# Substitutions in a minibinder against a nucleotidyltransferase domain protein

The target was a polymerase beta nucleotidyltransferase domain-containing protein from Actinomycetota, possibly a single domain of it: MTGVEPDLDPVFAAHDVAVAYLFGSRADGTARPDSDHDVAVLFAGAPSPVATELLAGDLAALLGTGVDVVDLARAGLELRGRVAESGRLLYSADEVARVRFEVDARMRWIEFRPVLEETTRSFLARVAREGLR

The starting binder was a helical miniprotein of 92 residues: MSMYEKFLEGVKETLKAFANALKDIEEEVGDIDPEALKVAYDLVRERVEDRRELAQEAIKKIESSNGGNKELLKYLKEADDAARDFLEETFN

Folding the sequences together gives this model.
Amino acid sequence: MTGVEPDLDPVFAAHDVAVAYLFGSRADGTARPDSDHDVAVLFAGAPSPVATELLAGDLAALLGTGVDVVDLARAGLELRGRVAESGRLLYSADEVARVRFEVDARMRWIEFRPVLEETTRSFLARVAREGLR
Amino acid sequence: MSMYEKFLEGVKETLKAFANALKDIEEEVGDIDPEALKVAYDLVRERVEDRRELAQEAIKKIESSNGGNKELLKYLKEADDAARDFLEETFN
């Protein structure tokens, strides 16, 4: 029994993926051997509505587990931030896109203020526009 | 502590976290892709400068208001000073 992992790069390339991360239990070391893979991606272009499902199917065929694929362009603030901070990089075809995503996602997550339910930038813009009250 | 004070106290924590994020990215890509590292620094600079501009506009708005919120004004000025110091320390 070996831990040799299949080469996923051709699948990511065929699906026009710019950057891919592993997240969830397999990224944080809590996964069981039969756990699903949680994969987050940035597509290089504008993906079709079924792109994540098609990619998940191809990845599942190679990995031998279920695979859930999330399009980071459509993900919420918390997931984007968690992936940027602690996701494991699986693939990068565009290091500029990778860094741009990671900086933006971390900055927005870091500056979110739960007491106001908005980011620092959003609060400042509102005060600059309307004043306070 | 008011919600304005809490909100603006978070600005200093945010700037420190941005500095740490830049260090993380430098460790990940610095020798491998200097252009990607430059992009990271440029993005942080742009974002902090954008927030400085908004803070300065908010300060101006409050200062021009009769009976403006002096507590918020104090913390906005402190936040803008912190952002200025961050930019000078990180990009000089």
């Amino acid at each position: 029994m070996t831990g040799v992992e299949p080469d996923l790069d051709p699948v990511f390339a065929a699906h026009d993926v710019a950057v891919a991360y592993l997240f969830g239990s397999r990224a944080d070391g809590t996964a069981r051997p039969d756990s699903d893979h949680d994969v987050a991606v940035l597509f290089a272009g504008a993906p079709s509505p079924v792109a994540t499902e098609l990619l998940a199917g191809d990845l599942a065929a190679l990995l031998g587990t279920g695979v859930d694929v999330v399009d980071l362009a459509r993900a919420g603030l918390e997931l984007r931030g968690r992936v940027a901070e602690s996701g494991r990089l699986l693939y990068s075809a565009d290091e500029v896109a990778r860094v741009r995503f990671e900086v933006d996602a971390r900055m927005r997550w870091i500056e979110f203020r739960p007491v106001l339910e908005e980011t620092t930038r959003s609060f400042l813009a509102r005060v600059a526009r309307e004043g306070l009250r | 502590m008011s919600m304005y004070e809490k909100f603006l106290e978070g600005v200093k924590e945010t700037l420190k976290a941005f500095a740490n994020a830049l260090k993380d990215i430098e460790e990940e890509v610095g020798d491998i892709d200097p252009e990607a590292l430059k992009v990271a620094y440029d993005l942080v600079r742009e974002r902090v400068e954008d927030r400085r501009e908004l803070a300065q506009e908010a300060i101006k708005k409050i200062e021009s208001s009769n009976g403006g919120n002096k507590e918020l004004l104090k913390y906005l000025k402190e936040a803008d000073d912190a952002a200025r110091d961050f930019l000078e320390e990180t990009f000089n």

In the starting model, the binder's first two helices lay against a helical stretch of the target, where nonpolar V99, V103, M107 and I110 ran among charged residues such as R98, E102, R106 and E111. Further contacts reached the target's C-terminal segment, from L116 to G131.

Each variant carried one substitution in the parent, meaning the best design so far. Structures and binding changes alike came from a model's prediction of each interface, and nothing was measured.

## I to T at position 25

I25, in the binder's first helix, rested against target V99 and V103. Threonine left predicted binding about the same. T25 held only V99, while binder V29 joined it there. A smaller side chain with isoleucine's branching seemed adequate, but the parent kept I25.

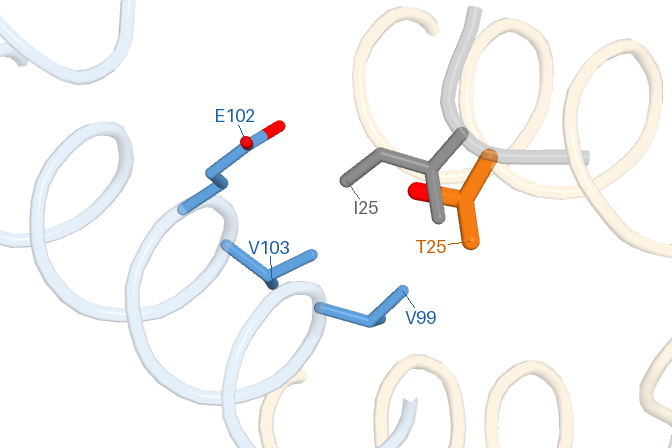
I to T at position 25 near target V99, E102 and V103, with the old side chain gray, the new one orange and target residues blue. Each close-up shows one of several predicted models, with close polar atoms joined by dashes; only those that persist from model to model count as bonds in the text.

## A to W at position 40

Binder A40, in the second helix, grazed target V99 and V103. Were the binder to take on tryptophan here, the predicted result would be a loss of binding. The model could not place this variant reliably, perhaps because the large ring had no room between the helices.

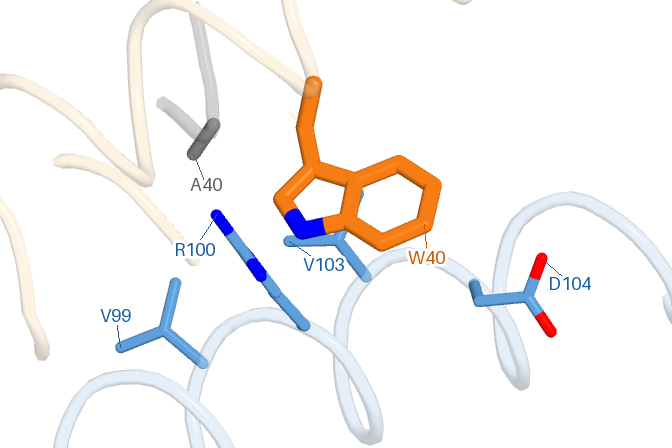
A to W at position 40, beside target V99, R100, V103 and D104.

## E to W at position 57

Farther along the second helix, binder E57 only just reached target A128. If tested, a tryptophan variant was expected to come out behind the parent. No dependable arrangement of the complex emerged, so contacts could not explain the loss.

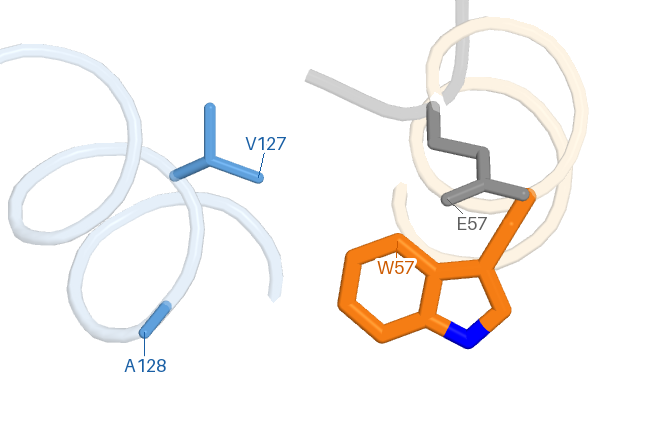
E to W at position 57, with target V127 and A128.

## A to D at position 36

Binder A36 sat early in the second helix, against target V99. Aspartate made predicted binding weaker and left the binder's placement uncertain. Pressing a charge against valine probably cost it water without supplying a polar partner.

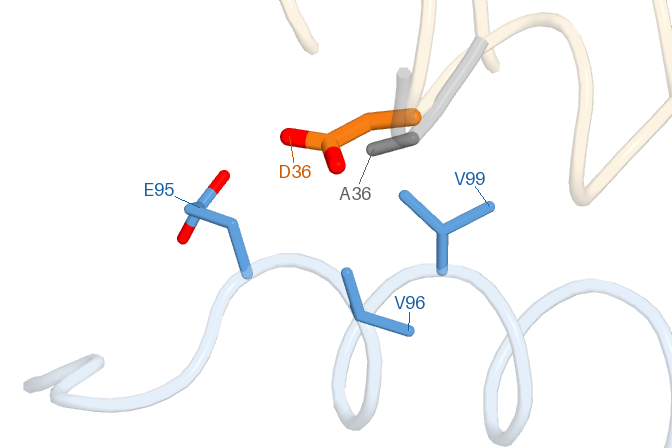
A to D at position 36, near target E95, V96 and V99.

## D to N at position 24

In the first helix, binder D24 lay against target R106 and formed a salt bridge with it. With asparagine in its place, the model indicated, binding would suffer. The variant had no trustworthy pose. Asparagine is similar in shape but neutral, which suggested that the charge mattered.

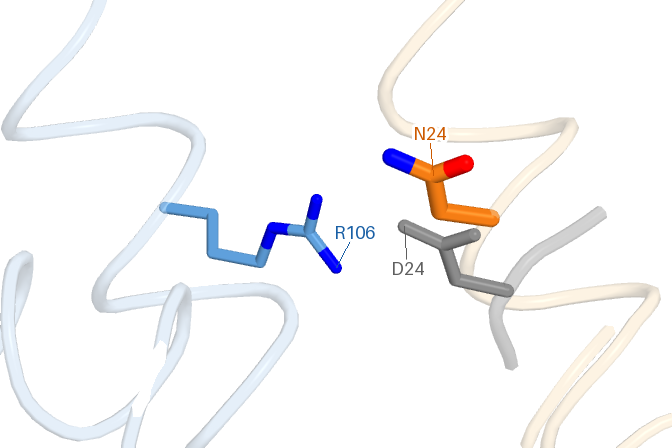
D to N at position 24, with target R106.

## T to E at position 14

Binder T14, also in the first helix, touched target I110. A glutamate variant was expected to finish level with the parent. E14 kept the I110 contact and hydrogen-bonded to target T120, a gain possibly offset by partly burying a charge. The substitution was not carried forward.

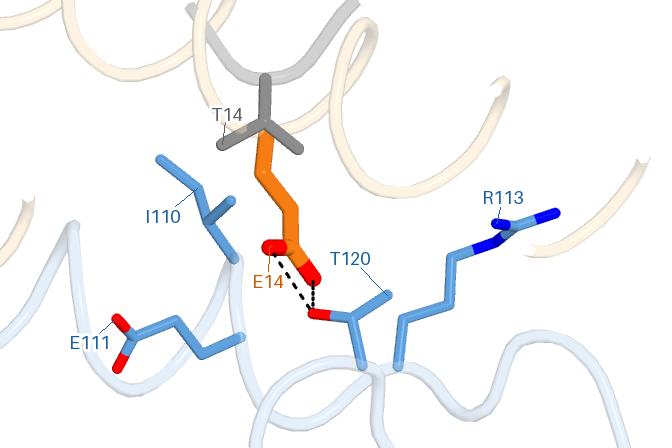
T to E at position 14, among target I110, E111, R113 and T120.

## A to I at position 17

One turn along, binder A17 also met target I110. Isoleucine weakened predicted binding, and the model found no convincing fit. Where a methyl group already reached the target, a bulky branched side chain may have held the helices apart.

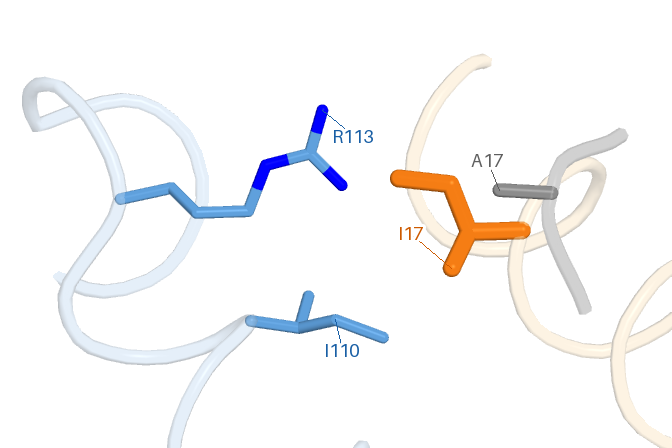
A to I at position 17, beside target I110 and R113.

## F to R at position 7

Near the start of the first helix, binder F7 nestled against target L116, T120 and F123. Were it replaced by arginine, the computed result would be an improvement in binding. This variant became the parent.

R7 had no consistent partner on the target. Elsewhere, binder R51 no longer sat near the like-charged target R121, and binder K61 left target G131. Relief of that repulsion may have helped, but the contacts did not clearly explain the gain.

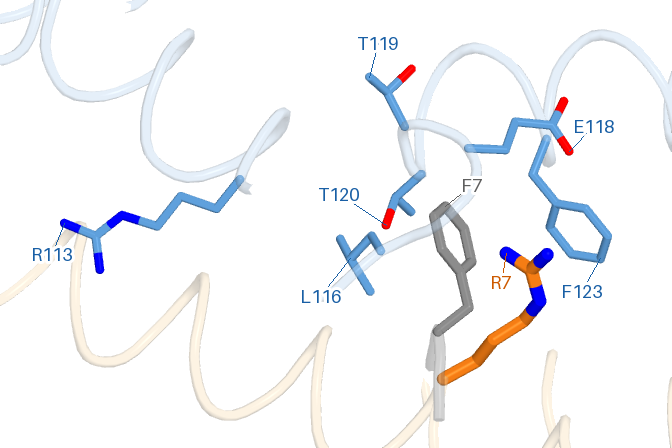
F to R at position 7, with target residues including L116, E118, T120 and F123.

## R to M at position 51

In the new parent, R51 on the binder's second helix brushed target E111. Put to the test, methionine was expected to fall behind. M51 brushed E111 too, while binder R7 gained a salt bridge to target E118 and binder D24 lost its packing against target R106. Removing a positive charge near E111 was a plausible cause.

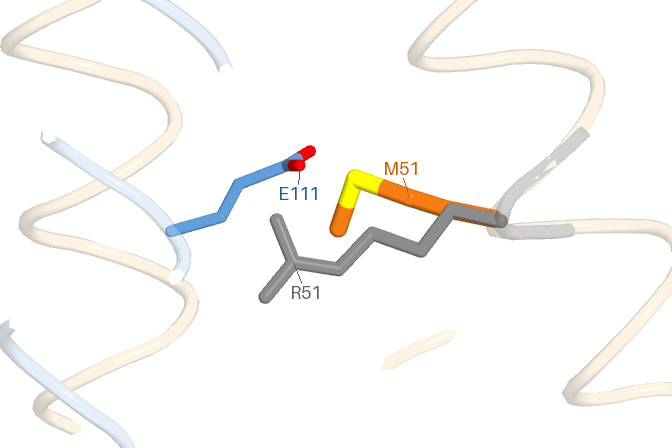
R to M at position 51 near target E111, with the parent laid onto the variant's pose.

## Y to M at position 4

Binder Y4, in the first helix, had initially touched target F123 but had no lasting contact in this parent. Methionine made predicted binding no different. M4 found no partner either, which probably explained the tolerance, although binder A21 and D24 lost their packing against target R106. The parent kept Y4.

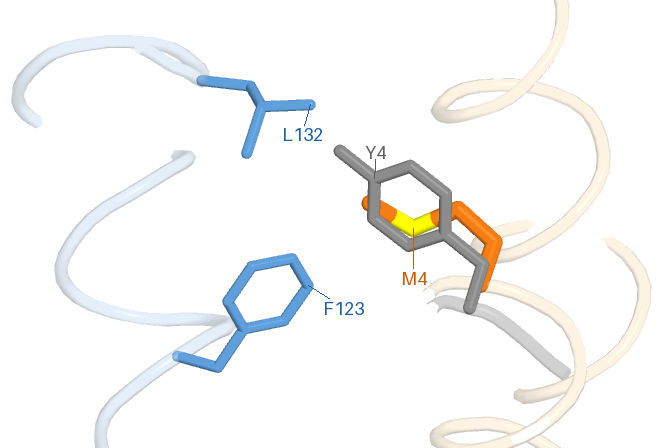
Y to M at position 4, with target F123 and L132.

## E to S at position 28

Late in the first helix, binder E28 formed a salt bridge with target R98 but also sat near the negatively charged target E102. With serine here, the model predicted, binding would improve.

S28 hydrogen-bonded to R98, so it apparently kept a useful partner while shedding the repulsion. A salt bridge has to be weighed together with the charges around it. The substitution joined R7 in the parent.

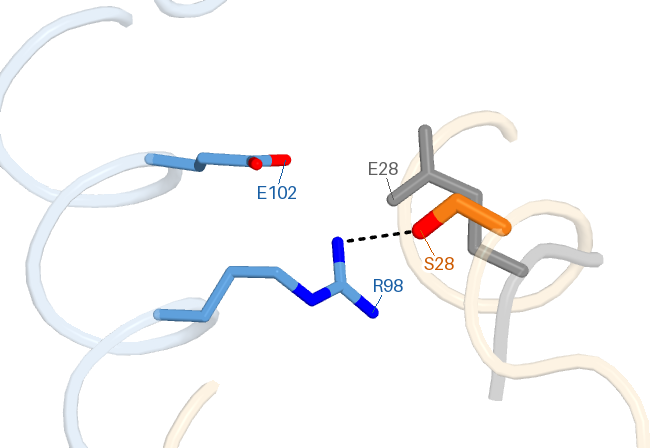
E to S at position 28, beside target R98 and E102.

## I to Q at position 25

Binder I25 now contacted target V99, E102 and V103. If tested, glutamine was expected to trail the parent. Q25 still reached both valines and hydrogen-bonded to E102, and the second helix gained contacts elsewhere. Those additions seemingly did not make up for putting a flexible polar amide on a nonpolar patch.

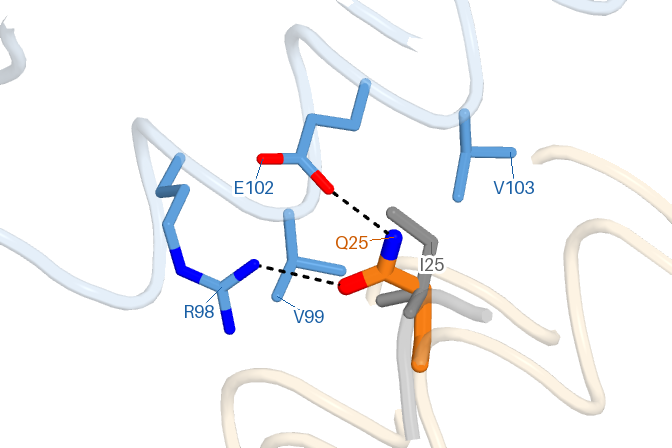
I to Q at position 25 near target R98, V99, E102 and V103, with the parent laid onto the variant's pose.

## V to K at position 44

Binder V44, in the second helix, leaned on target M107. Lysine made predicted binding far weaker, and the model could not settle on a complex. A long, charged side chain was probably a poor match for this hydrophobic part of the interface.

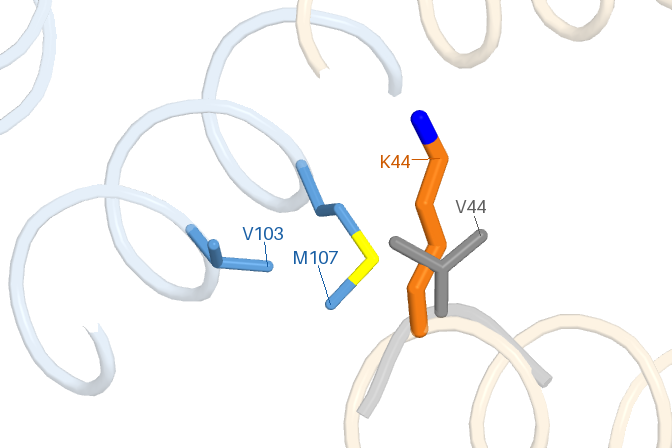
V to K at position 44 near target V103 and M107, with the variant laid onto the parent's pose.

## F to Q at position 18

From the first helix, binder F18 spanned target M107, I110 and E111. Were the binder to take on glutamine, the predicted result would be a large loss of binding. Q18 retained only M107, and new contacts elsewhere, including binder R7 with target E118, did not compensate. The ring likely supplied a broad nonpolar surface that an amide could not.

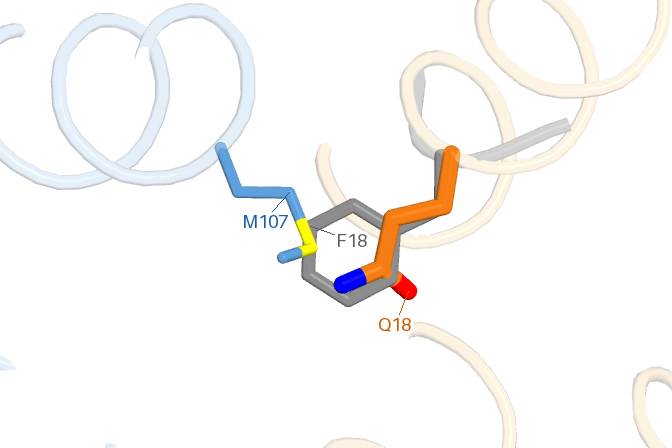
F to Q at position 18 near target M107, with the parent laid onto the variant's pose.

## I to A at position 25

This substitution trimmed binder I25, still against target V99, E102 and V103, to alanine. The variant was expected to come out behind the parent. A25 scarcely reached the valines, suggesting that a methyl group left the patch underfilled, despite new contacts near the binder's N terminus.

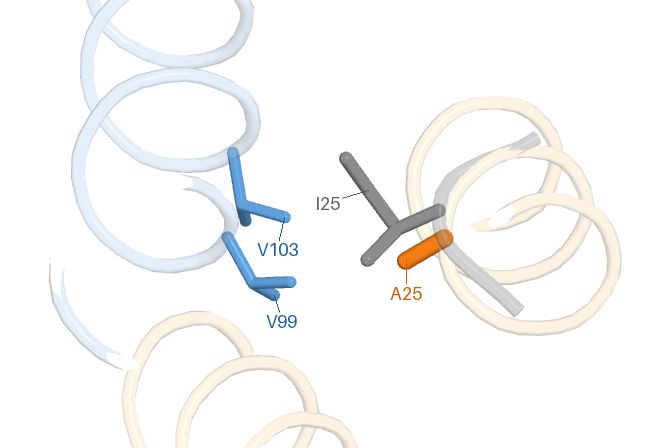
I to A at position 25 near target V99 and V103, with the parent laid onto the variant's pose.

## R to I at position 47

Binder R47, in the second helix, lay along target M107 and formed a salt bridge with target E111, though close to the target's positive R108. Isoleucine made modelled binding weaker. I47 preserved only the M107 contact, so the salt bridge was probably worth more than the repulsion cost.

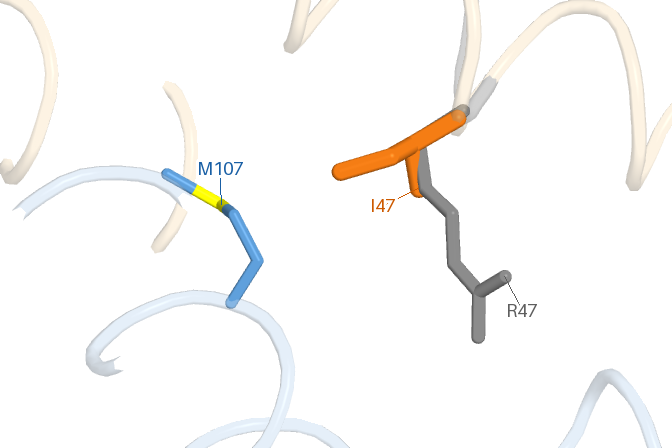
R to I at position 47 near target M107, with the parent laid onto the variant's pose.

## S to H at position 28

Binder S28 hydrogen-bonded to target R98. Were histidine to replace it, the expected result would be no real change in binding. H28 hydrogen-bonded to both R98 and E102 of the target. The tie fitted the idea that losing glutamate's charge mattered more than adding bonds, and the parent kept serine.

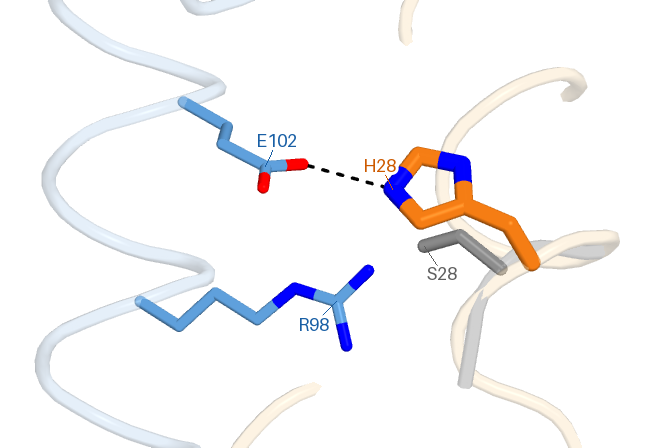
S to H at position 28, with target R98 and E102.

## L to K at position 43

Binder L43, in the second helix, rested on target R100 and V103. If tested, lysine was predicted to draw level with the parent. K43 kept both contacts and also reached target D104. Its hydrocarbon stem presumably stood in for leucine, with the nearby acid accommodating its charge. The parent retained L43.

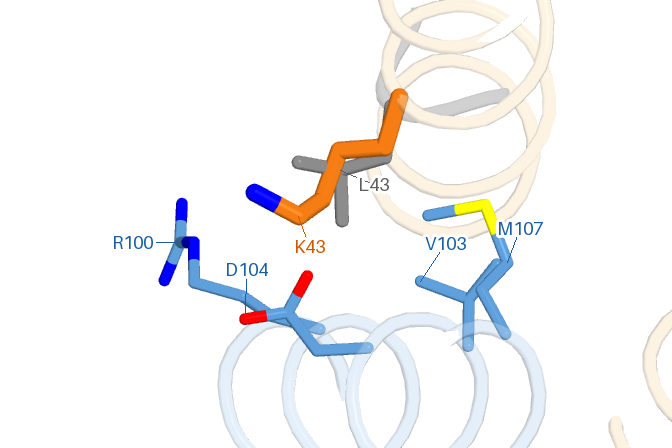
L to K at position 43, among target R100, V103, D104 and M107.

## A to I at position 21

Binder A21, between F18 and I25 on the first helix, touched target R106. Isoleucine made predicted binding stronger, and the substitution was kept.

I21 reached target V103, M107 and I110 as well as R106, apparently filling space that alanine had left open. Binder I25 lost its contact with target E102, and binder R47 no longer sat close to target R108, which may also have contributed.

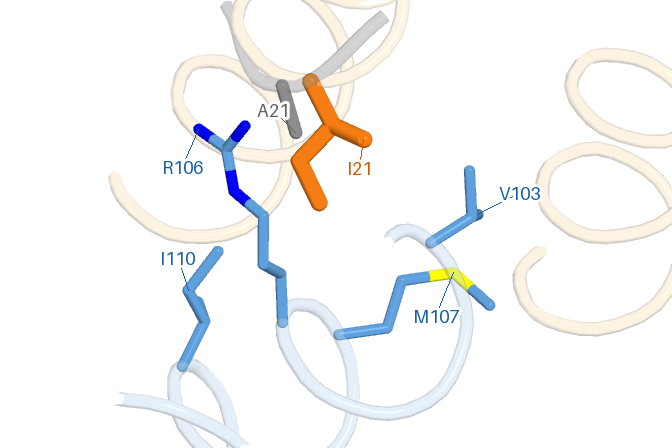
A to I at position 21, with target V103, R106, M107 and I110.

## The resulting design

The best design combined F to R at position 7, E to S at position 28 and A to I at position 21: MSMYEKRLEGVKETLKAFANILKDIEESVGDIDPEALKVAYDLVRERVEDRRELAQEAIKKIESSNGGNKELLKYLKEADDAARDFLEETFN

Its predicted binding was far better than that of the starting binder, and its interface was modelled with confidence.

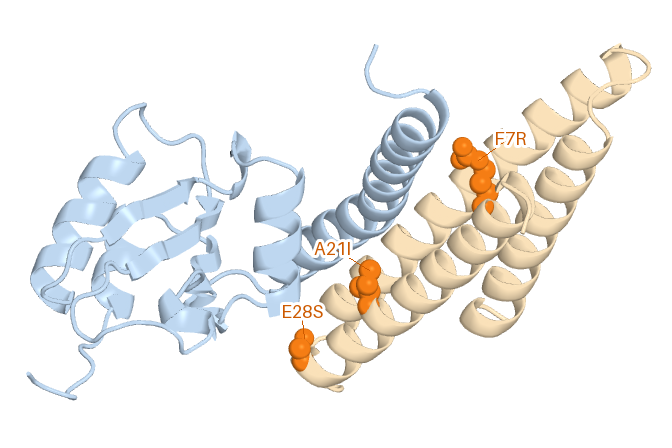
The final complex, with the target pale blue, the binder pale orange and the side chains that differ from the start as orange spheres.

## What this target wants from a binder

The predictions favored a fitted hydrophobic face over target V99, V103, M107 and I110. On the binder, that meant phenylalanine at 18, isoleucine at 21, valine at 44 and, at 25, a side chain branched near the backbone, either isoleucine or threonine. Bulk seemed to help only where there was room, since alanine beat the larger residues tried at 17, 36 and 40. Position 43 accepted leucine or lysine.

Around that face, the model preferred an acid at binder position 24 for target R106, arginines at binder positions 47 and 51 for target E111, and a neutral hydrogen-bonding residue at binder position 28, near the target's oppositely charged R98 and E102. It also preferred arginine to phenylalanine at binder position 7, for unclear reasons.

The predictions argued against removing the binder's charges at 24, 47 and 51, placing tryptophan at 40 or 57, or adding an acid at 36. Above all, they disfavored trading the ring at 18 for a polar amide or putting a positive charge at 44.